The starting design is an 85-residue minibinder that rests a helix and part of its beta sheet against a largely helical patch of an EVE domain-containing protein from a Planctomycetota bacterium.

Target sequence: MTDMLIYWRDYRKNAEGPIPAWHSNAKLLAELLPGDRLWFVTSGKNLRQEAEQAGFLVAVWQVQEAKENPGDDPAYPKADYCYRIVASEGESVVLDEPVLVDHILRPEGRDKAVSIGRFLQGPRKLDDQKVRLLRAAAGPKMALKWLTGKRGLSVSGVQE

Starting binder sequence: MSKRPLYIVTFEKGDDEYKIIVAKRENGNYEVFILAKDKKTGEEKKIFSAEFDSYDEAFNLFAEIVEVYLKQLGDGVKVTVEVLQ

Folding the sequences together gives this model.
């Protein structure tokens, strides 16, 4: 099982679409298999938190499918996005409250005044230790919300 | 299953209580787990578990989780440490 970290620069908490999907040109994401997980992090600035530069976990998706972008969503044309990763609705979670994870993800000794996003460019695989720490940190919020969501995160409904 | 706790760190903030525990199991392995309790209802849940055959690996994870919770909960948290033999 692979756990992937994704920095969601333009986070929108309530974006909806017919299928929760993430569109990207990152080849690493196209290699994901059903049951792999996506850990979405954004900055406090996008969440209007006082710790504007800090990283916050906002969602954990379980992958249903990763493939070449079929191009059936006009917001995400094939010309601009090579790949589409579809979330398993029954196994994916949007956190009710963002969870501070900067202390888990920020490289040691890096200035906290610099946005976490500068250190999380491009998707990356998480090692087992970081996955355990993220699970431990998110546990109170995920345990309370596993049953509520047919709502997925989707970037396909962002622009009109 | 019978578990012998070795260290317990308890965090209390508001109506929430979190116990971070490293324990030795009867099978000789070590488990790190978290119990979350809502003090208003008394409801308690196991929200995390990891098991190791190495004490050093289990204790390292335990210590890191304690540090994560210290930073995550921030000011206003009451911390209690129990060392058991």
């Amino acid at each position: 099982m692979t756990d992937m970290l994704i920095y969601w620069r333009d986070y929108r908490k309530n974006a909806e679409g017919p299928i929760p999907a993430w569109h990207s040109n990152a080849k690493l994401l196209a290699e994901l298999l059903p049951g792999d997980r996506l850990w979405f992090v954004t900055s406090g600035k996008n969440l209007r938190q006082e710790a504007e530069q800090a990283g916050f976990l906002v969602a954990v998706w379980q992958v249903q499918e990763a493939k070449e972008n079929p191009g059936d969503d006009p917001a995400y044309p094939k010309a601009d996005y090579c790949y589409r990763i579809v979330a398993s609705e029954g196994e994916s979670v949007v956190l009710d409250e963002p969870v501070l994870v900067d202390h888990i993800l920020r490289p040691e000794g890096r200035d906290k005044a610099v946005s976490i996003g500068r250190f999380l460019q491009g998707p990356r695989k998480l090692d087992d230790q970081k996955v355990r720490l993220l699970r431990a940190a998110a546990g109170p919020k995920m345990a309370l919300k596993w049953l509520t969501g047919k709502r997925g995160l989707s970037v396909s409904g962002v622009q009109e | 299953m019978s578990k012998r706790p070795l260290y317990i760190v308890t965090f209390e903030k508001g109506d929430d209580e979190y116990k971070i525990i490293v324990a030795k199991r009867e099978n000789g392995n070590y488990e790190v787990f978290i119990l979350a309790k809502d003090k208003k209802t008394g409801e308690e849940k196991k929200i995390f578990s990891a098991e190791f055959d190495s004490y050093d690996e289990a204790f390292n994870l335990f210590a890191e989780i304690v540090e994560v919770y210290l930073k995550q909960l921030g000011d206003g948290v009451k911390v209690t440490v129990e060392v058991l033999q």

The binder's I34, F48, I65 and Y69 gather around the target's A136, while its F48, F52 and L61 lie against the target's R132. Farther along the binder's helix, V68 and K71 meet the target's H103, and on its sheet Y18 and I47 reach the target's P140. All structures and binding effects described here come from computation, not experiment.

What does L61->D/I65->Y do to the starting design? These binder helix residues rest on the target's R132 and A136, respectively. Predicted binding is greatly reduced, and the model finds no reliable placement for the variant. A partly buried charge or an oversized ring could each disturb the packing, but the trial cannot separate them.

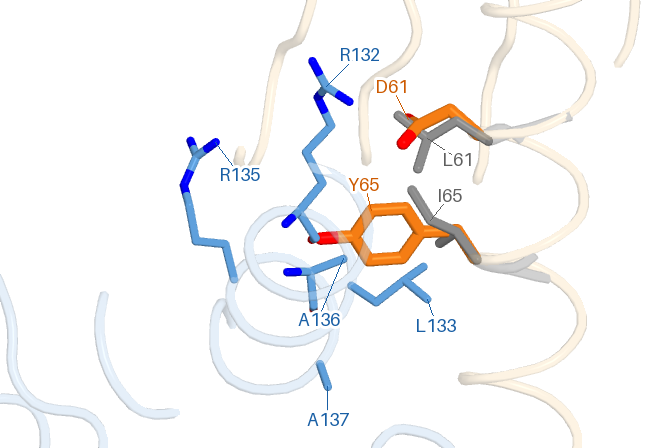
L61->D/I65->Y overlaid on the earlier pose near target R132, R135 and A136, with old side chains gray, new ones orange and target residues blue. These views use one predicted model apiece and draw its polar contacts as dashes; the discussion ignores those that don't recur across predictions.

How does A50->E fare? This alanine, on the binder's fourth strand, only grazes the target's R132. The modelled interaction gets much stronger. The glutamate lies along R132 and forms salt bridges with both it and the target's R135, so the gain probably comes from placing a negative charge within reach of these arginines. The variant becomes the running best.

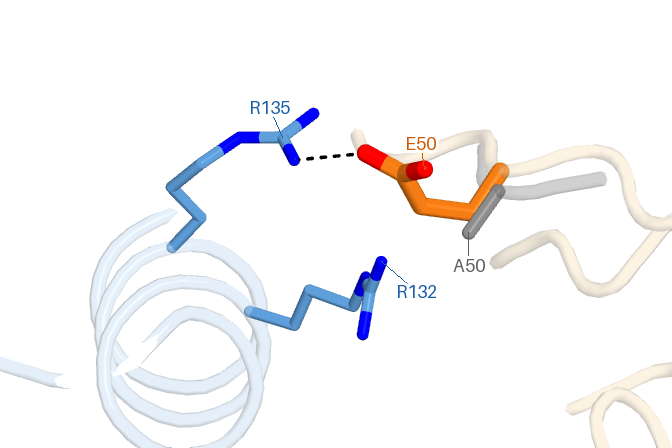
A50->E with target R132 and R135.

What follows from I65->M, at a binder helix position that sits against the target's A136? The variant ranks lower than the running best. Methionine still touches A136, and the binder's Y69 gains a contact there, so the contacts do not explain the drop. Branched isoleucine may simply fit better than a longer, more flexible chain.

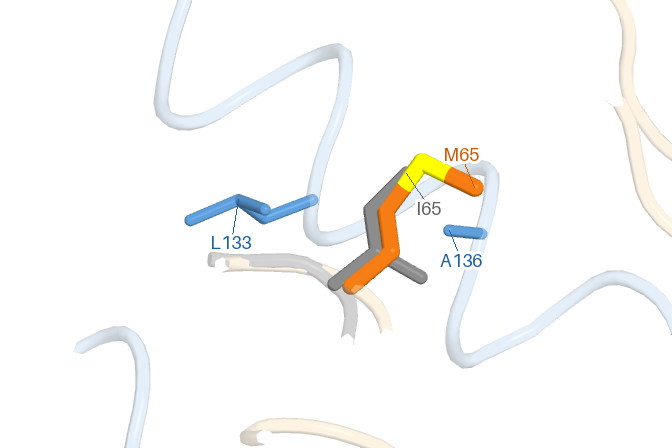
I65->M with target L133 and A136.

And I65->M/V68->Y? Next to the binder's I65 on target A136, its V68 nestles among the target's H103, I104 and A137. This pair is far less likely to bind, by the model, and has no dependable pose. Since methionine alone costs less, the tyrosine probably adds to the damage by crowding a space suited to valine.

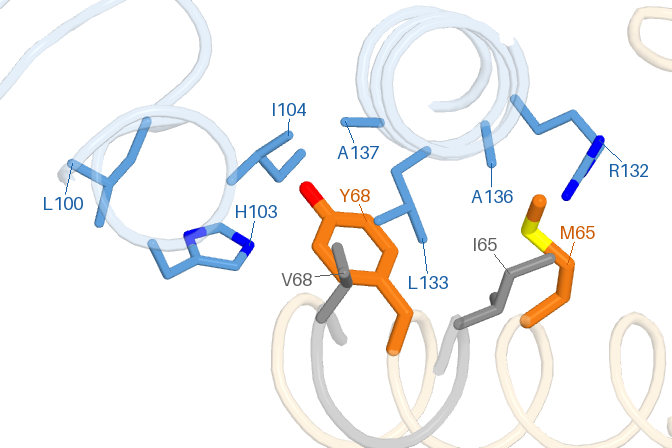
V68->Y/I65->M with target H103, I104, A136 and A137.

What happens with L61->D/Q72->F? The binder's L61 touches the target's R132, and its Q72 hydrogen-bonds to the backbone of the target's A137. The pair is expected to reduce affinity sharply, and the binder's position becomes uncertain. Phenylalanine cannot make that side-chain bond, though the aspartate, shared with the first trial, is also a suspect.

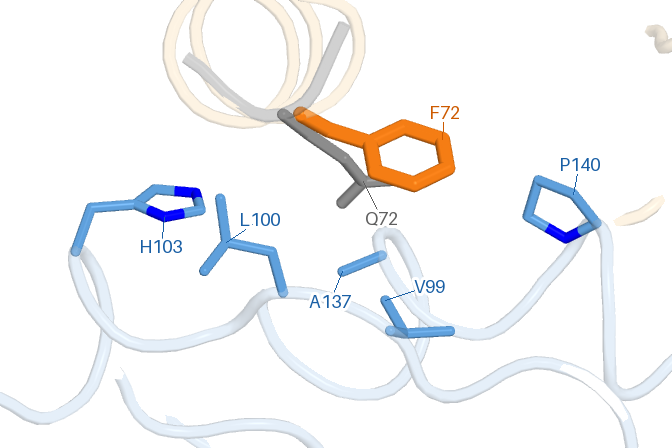
Q72->F with target L100, H103 and A137.

How does the design respond to F48->L/V68->A? On the binder's fourth strand, F48 spans the target's R132, R135 and A136, while V68 meets the target's H103, I104 and A137. It ranks far lower, with no trustworthy arrangement of the complex. Both side chains shrink, plausibly leaving gaps in the nonpolar center of the interface.

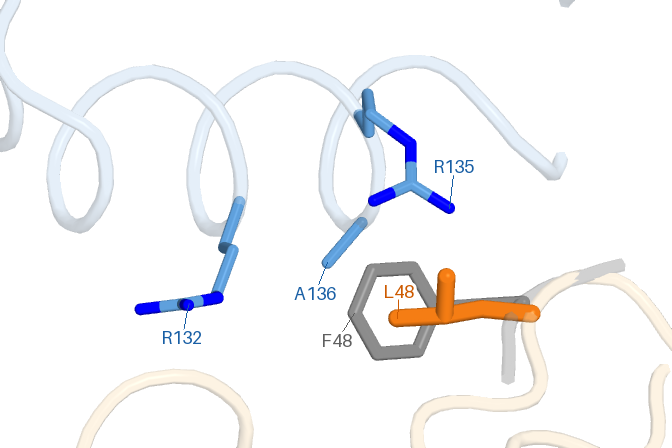
F48->L overlaid on the earlier pose, with target R132, R135 and A136.

What about F48->I alone, at that same binder position over the target's R132, R135 and A136? The modelled interaction gets much weaker. Isoleucine keeps R132 and A136 but loses R135. Being hydrophobic is apparently not enough: a broad, flat ring can cover the alanine and the flanking arginine chains together.

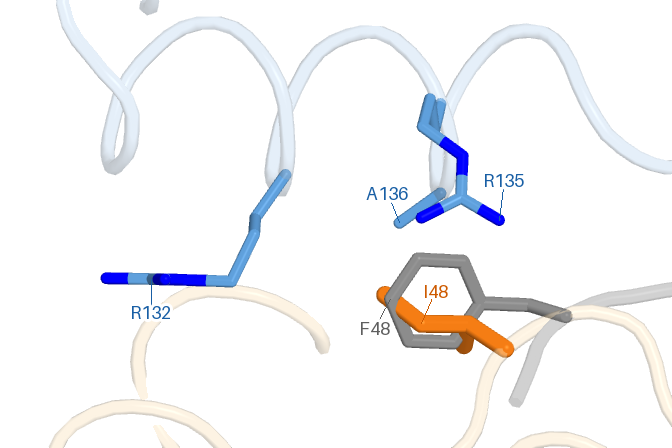
F48->I with target R132, R135 and A136.

Where does Y18->F/I65->L lead? Y18, on the binder's second strand, leans on the target's P140, and I65 on the target's A136. Predicted binding is heavily reduced, and the model cannot settle on a pose. Removing a hydroxyl and moving a branch are both modest changes, and either could be responsible, although I65 has already proved sensitive to shape.

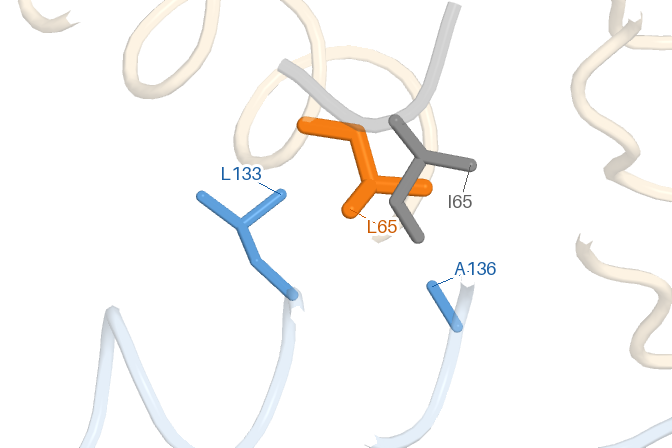
I65->L with target L133 and A136.

What is the effect of I47->V/E64->Q? The binder's strand residue I47 covers the target's G139 and P140, while its helix residue E64 hydrogen-bonds to the target's Q129 and touches L133. The pair is expected to enhance affinity. Valine keeps the same partners, and glutamine retains the Q129 bond without the L133 contact. Shedding a charge beside a nonpolar surface might help, but no new contact explains the gain, and neither substitution can take sole credit. Both join A50->E in the running best.

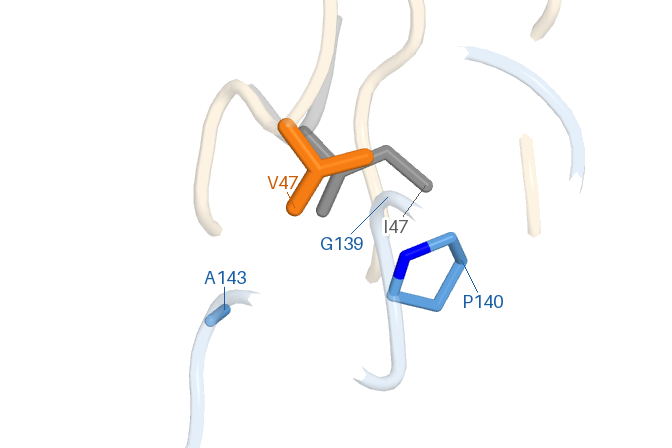
I47->V with target G139, P140 and A143.

How does K71->Y/Q72->N compare? The binder's K71 lies against the target's H103, and its Q72 bonds to the target's A137 backbone. Predicted binding is essentially unchanged. Tyrosine touches both H103 and the target's L100, and asparagine bonds to the L100 backbone instead of A137. The binder's S49 gains a backbone hydrogen bond with target R135, but its V68 loses hold of H103. These exchanges may cancel, and the running best stands.

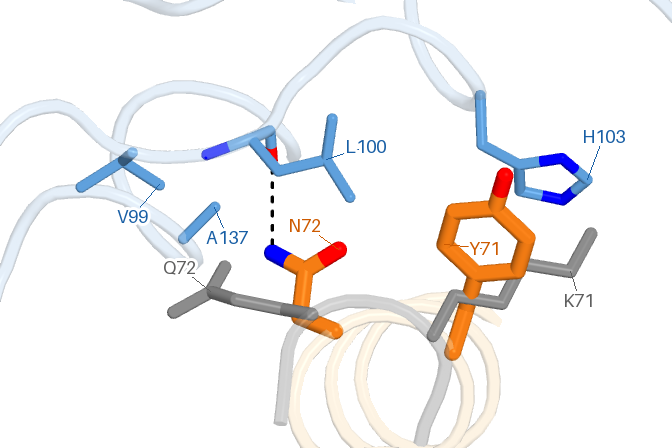
K71->Y/Q72->N with target L100, H103 and A137.

What comes of F52->L/Q72->N? The binder's strand residue F52 rests on the target's R132, and Q72 again starts out bonded to the target's A137. The variant ranks about level with the running best. Leucine hardly reaches R132, while asparagine hydrogen-bonds to the target's L100 backbone and H103. The binder's S49 gains its bond to target R135, and its V68 loses its bond to H103. The ring at 52 seems dispensable, at least in this pairing.

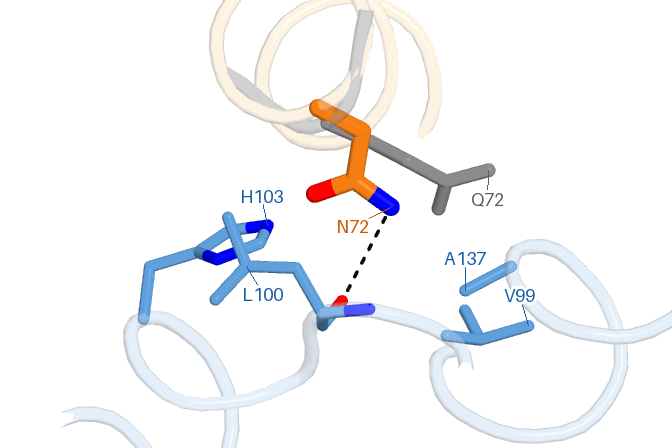
Q72->N with target L100, H103 and A137.

What does K71->Y do by itself, where the binder's lysine meets the target's H103? The modelled interaction stays about as strong. The ring keeps H103 and adds the target's L100, suggesting that extra contact at this edge of the site is worth little.

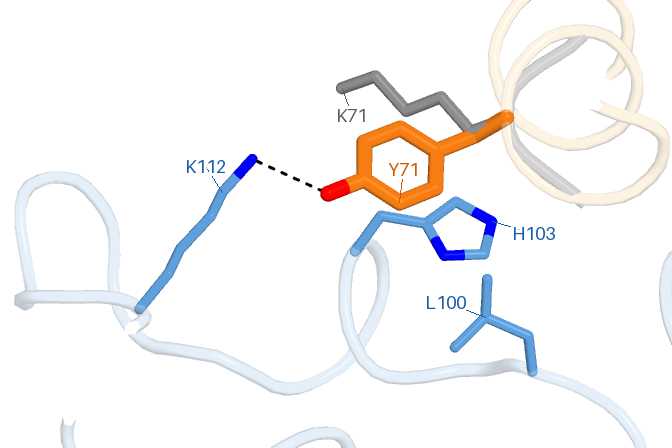
K71->Y with target L100, H103 and K112.

And K45->R/Q72->N? K45, on the binder's fourth strand, has no lasting contact with the target, while Q72 has its bond to target A137. By the model, the variant is about as likely to bind. Arginine hydrogen-bonds to the target's P140 backbone, and asparagine again turns to the target's L100 and H103 as the binder's V68 loses its H103 bond. Exposed hydrogen bonds compete with water, which may be why they bring no net gain.

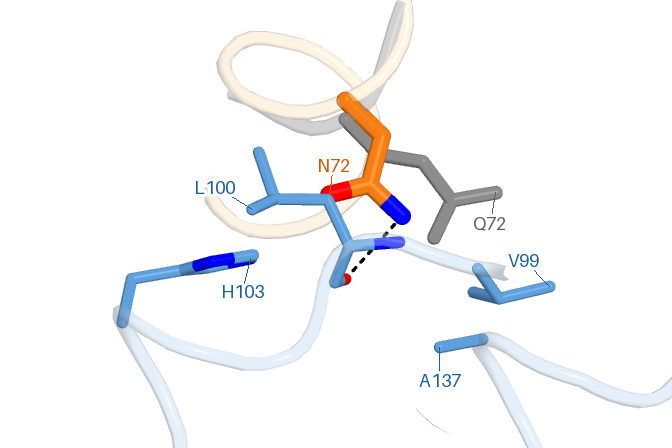
Q72->N with target L100, H103 and A137.

How does L61->E/I65->L turn out, replacing binder helix contacts with the target's R132 and A136? It ranks far lower, and no convincing complex emerges. An acid near R132 is evidently no guarantee of success. Position 61 may be too enclosed for a charge, but I65->L also accompanied an earlier large loss, so the cause remains open.

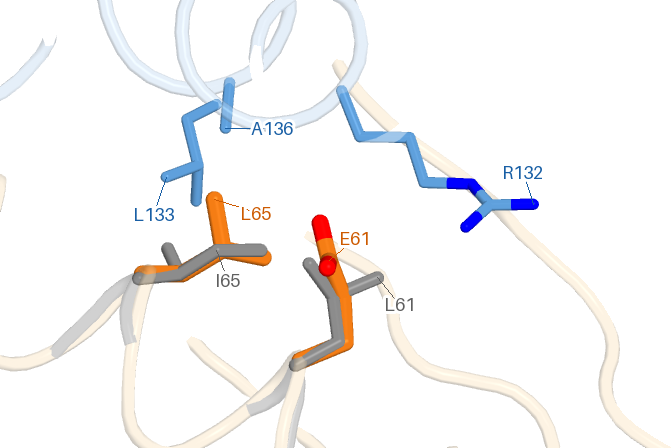
L61->E/I65->L overlaid on the earlier pose, with target R132, L133 and A136.

What results from F48->Q/Q72->T? The binder's F48 covers the target's R132, R135 and A136, and its Q72 bonds to the target's A137. Predicted binding is strongly reduced. Glutamine loses R132, while threonine bonds to the target's L100 backbone and H103. The binder's Y69 gains contact with A136, but its E50 loses the R135 salt bridge and its F52 leaves R132. Given the F48->I result, the missing ring is the likelier cause, and it may normally help hold the arginines in place.

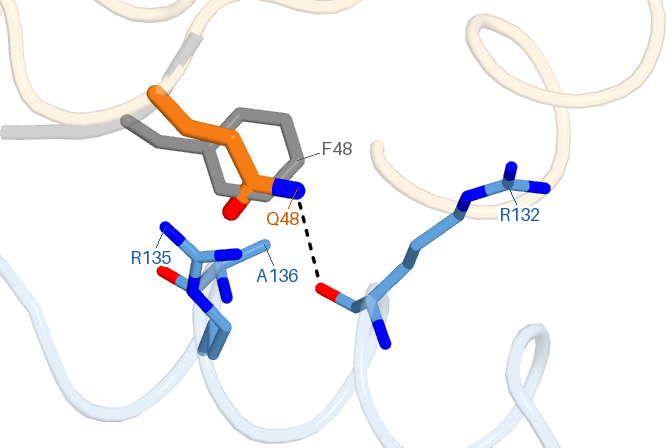
F48->Q with target R132, R135 and A136.

What about F48->L/K71->Y, which changes the binder's ring over target R132, R135 and A136 and its lysine on target H103? The modelled interaction weakens greatly. Leucine keeps only R135, the binder's F52 loses R132, and tyrosine meets the target's L100 and H103 as before. Because K71->Y alone makes little difference, the loss most likely traces to position 48.

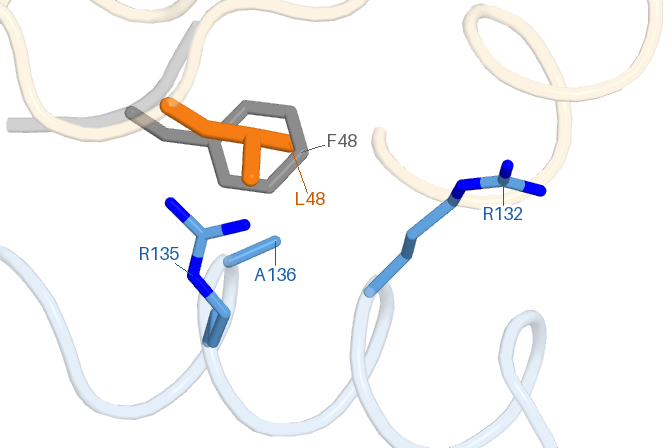
F48->L with target R132, R135 and A136.

How does I34->V/F48->K perform? I34, on the binder's third strand, touches the target's A136, as does F48, which also spans the target's R132 and R135. The variant is much less likely to bind, by the model, which cannot place it with confidence. Lysine removes the ring and probably brings a repelling charge toward the arginines. Any effect of the smaller valine is hidden.

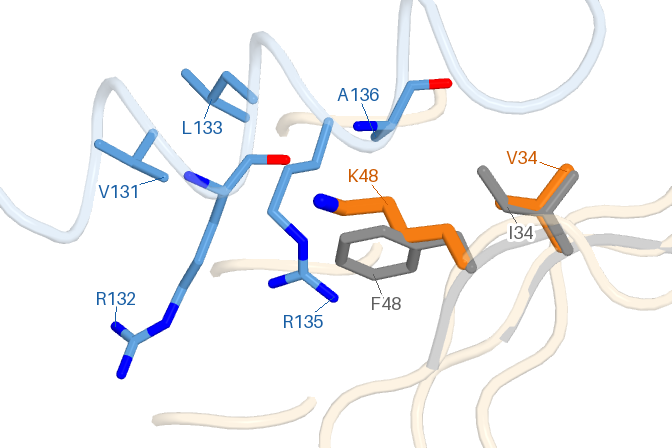
I34->V/F48->K overlaid on the earlier pose, with target R132, R135 and A136.

What does L61->A/Q72->D bring? The old binder residues contact the target's R132 and A137 backbone, respectively. Predicted binding barely moves. Alanine still touches R132, aspartate hydrogen-bonds to the target's H103, and the binder's Q64 settles against target Q129. Leucine's bulk thus seems unnecessary here, so any harm from acids at 61 would more plausibly come from their charge.

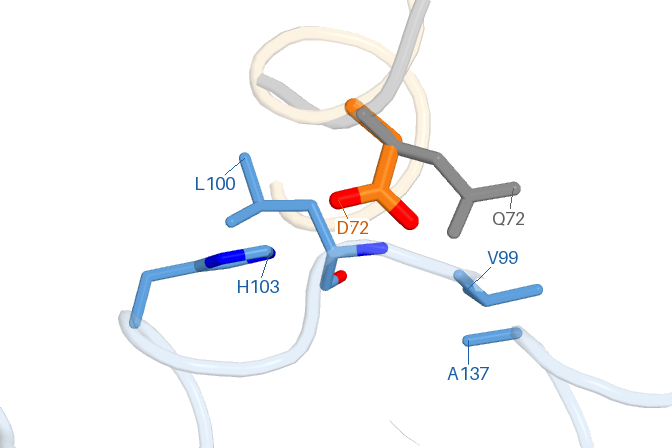
Q72->D with target L100, H103 and A137.

The best design overall carries I47->V/A50->E/E64->Q. It ranks far higher than the start, and its interface is modelled with confidence.

Final binder sequence: MSKRPLYIVTFEKGDDEYKIIVAKRENGNYEVFILAKDKKTGEEKKVFSEEFDSYDEAFNLFAQIVEVYLKQLGDGVKVTVEVLQ

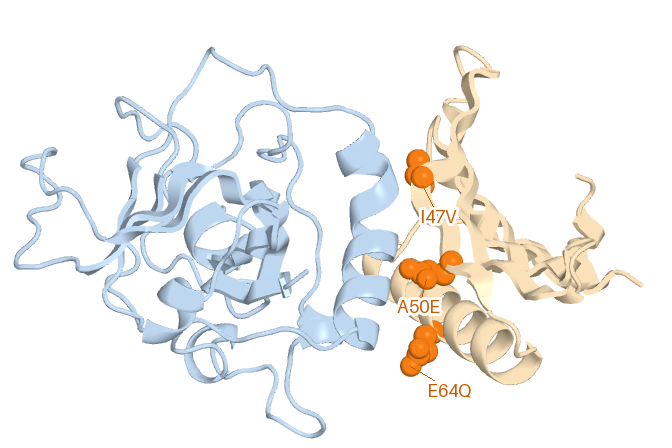
The whole final complex, with the target pale blue, the binder pale orange and side chains that differ from the start as orange spheres.

For this target, the predictions favor a close nonpolar fit around its A136 and a negative charge facing its R132 and R135. On the binder, that means phenylalanine at 48 and glutamate at 50, the most clearly supported choices. Isoleucine is preferred at 65, and valine is the safest choice at 68, against the target's H103, I104 and A137, although 68 is never changed alone. Valine at 47, over the target's G139 and P140, and glutamine at 64, bonded to its Q129, are favored as a pair.

The binder's rim appears more forgiving. Position 71 accepts lysine or tyrosine, and in the combinations tried, 72 accepts asparagine or aspartate, 45 arginine, 52 leucine and 61 alanine, all without predicted gain. The predictions argue against giving up the ring at 48 or reshaping the side chain at 65 and, less certainly, against resizing 68 or placing an acid at 61.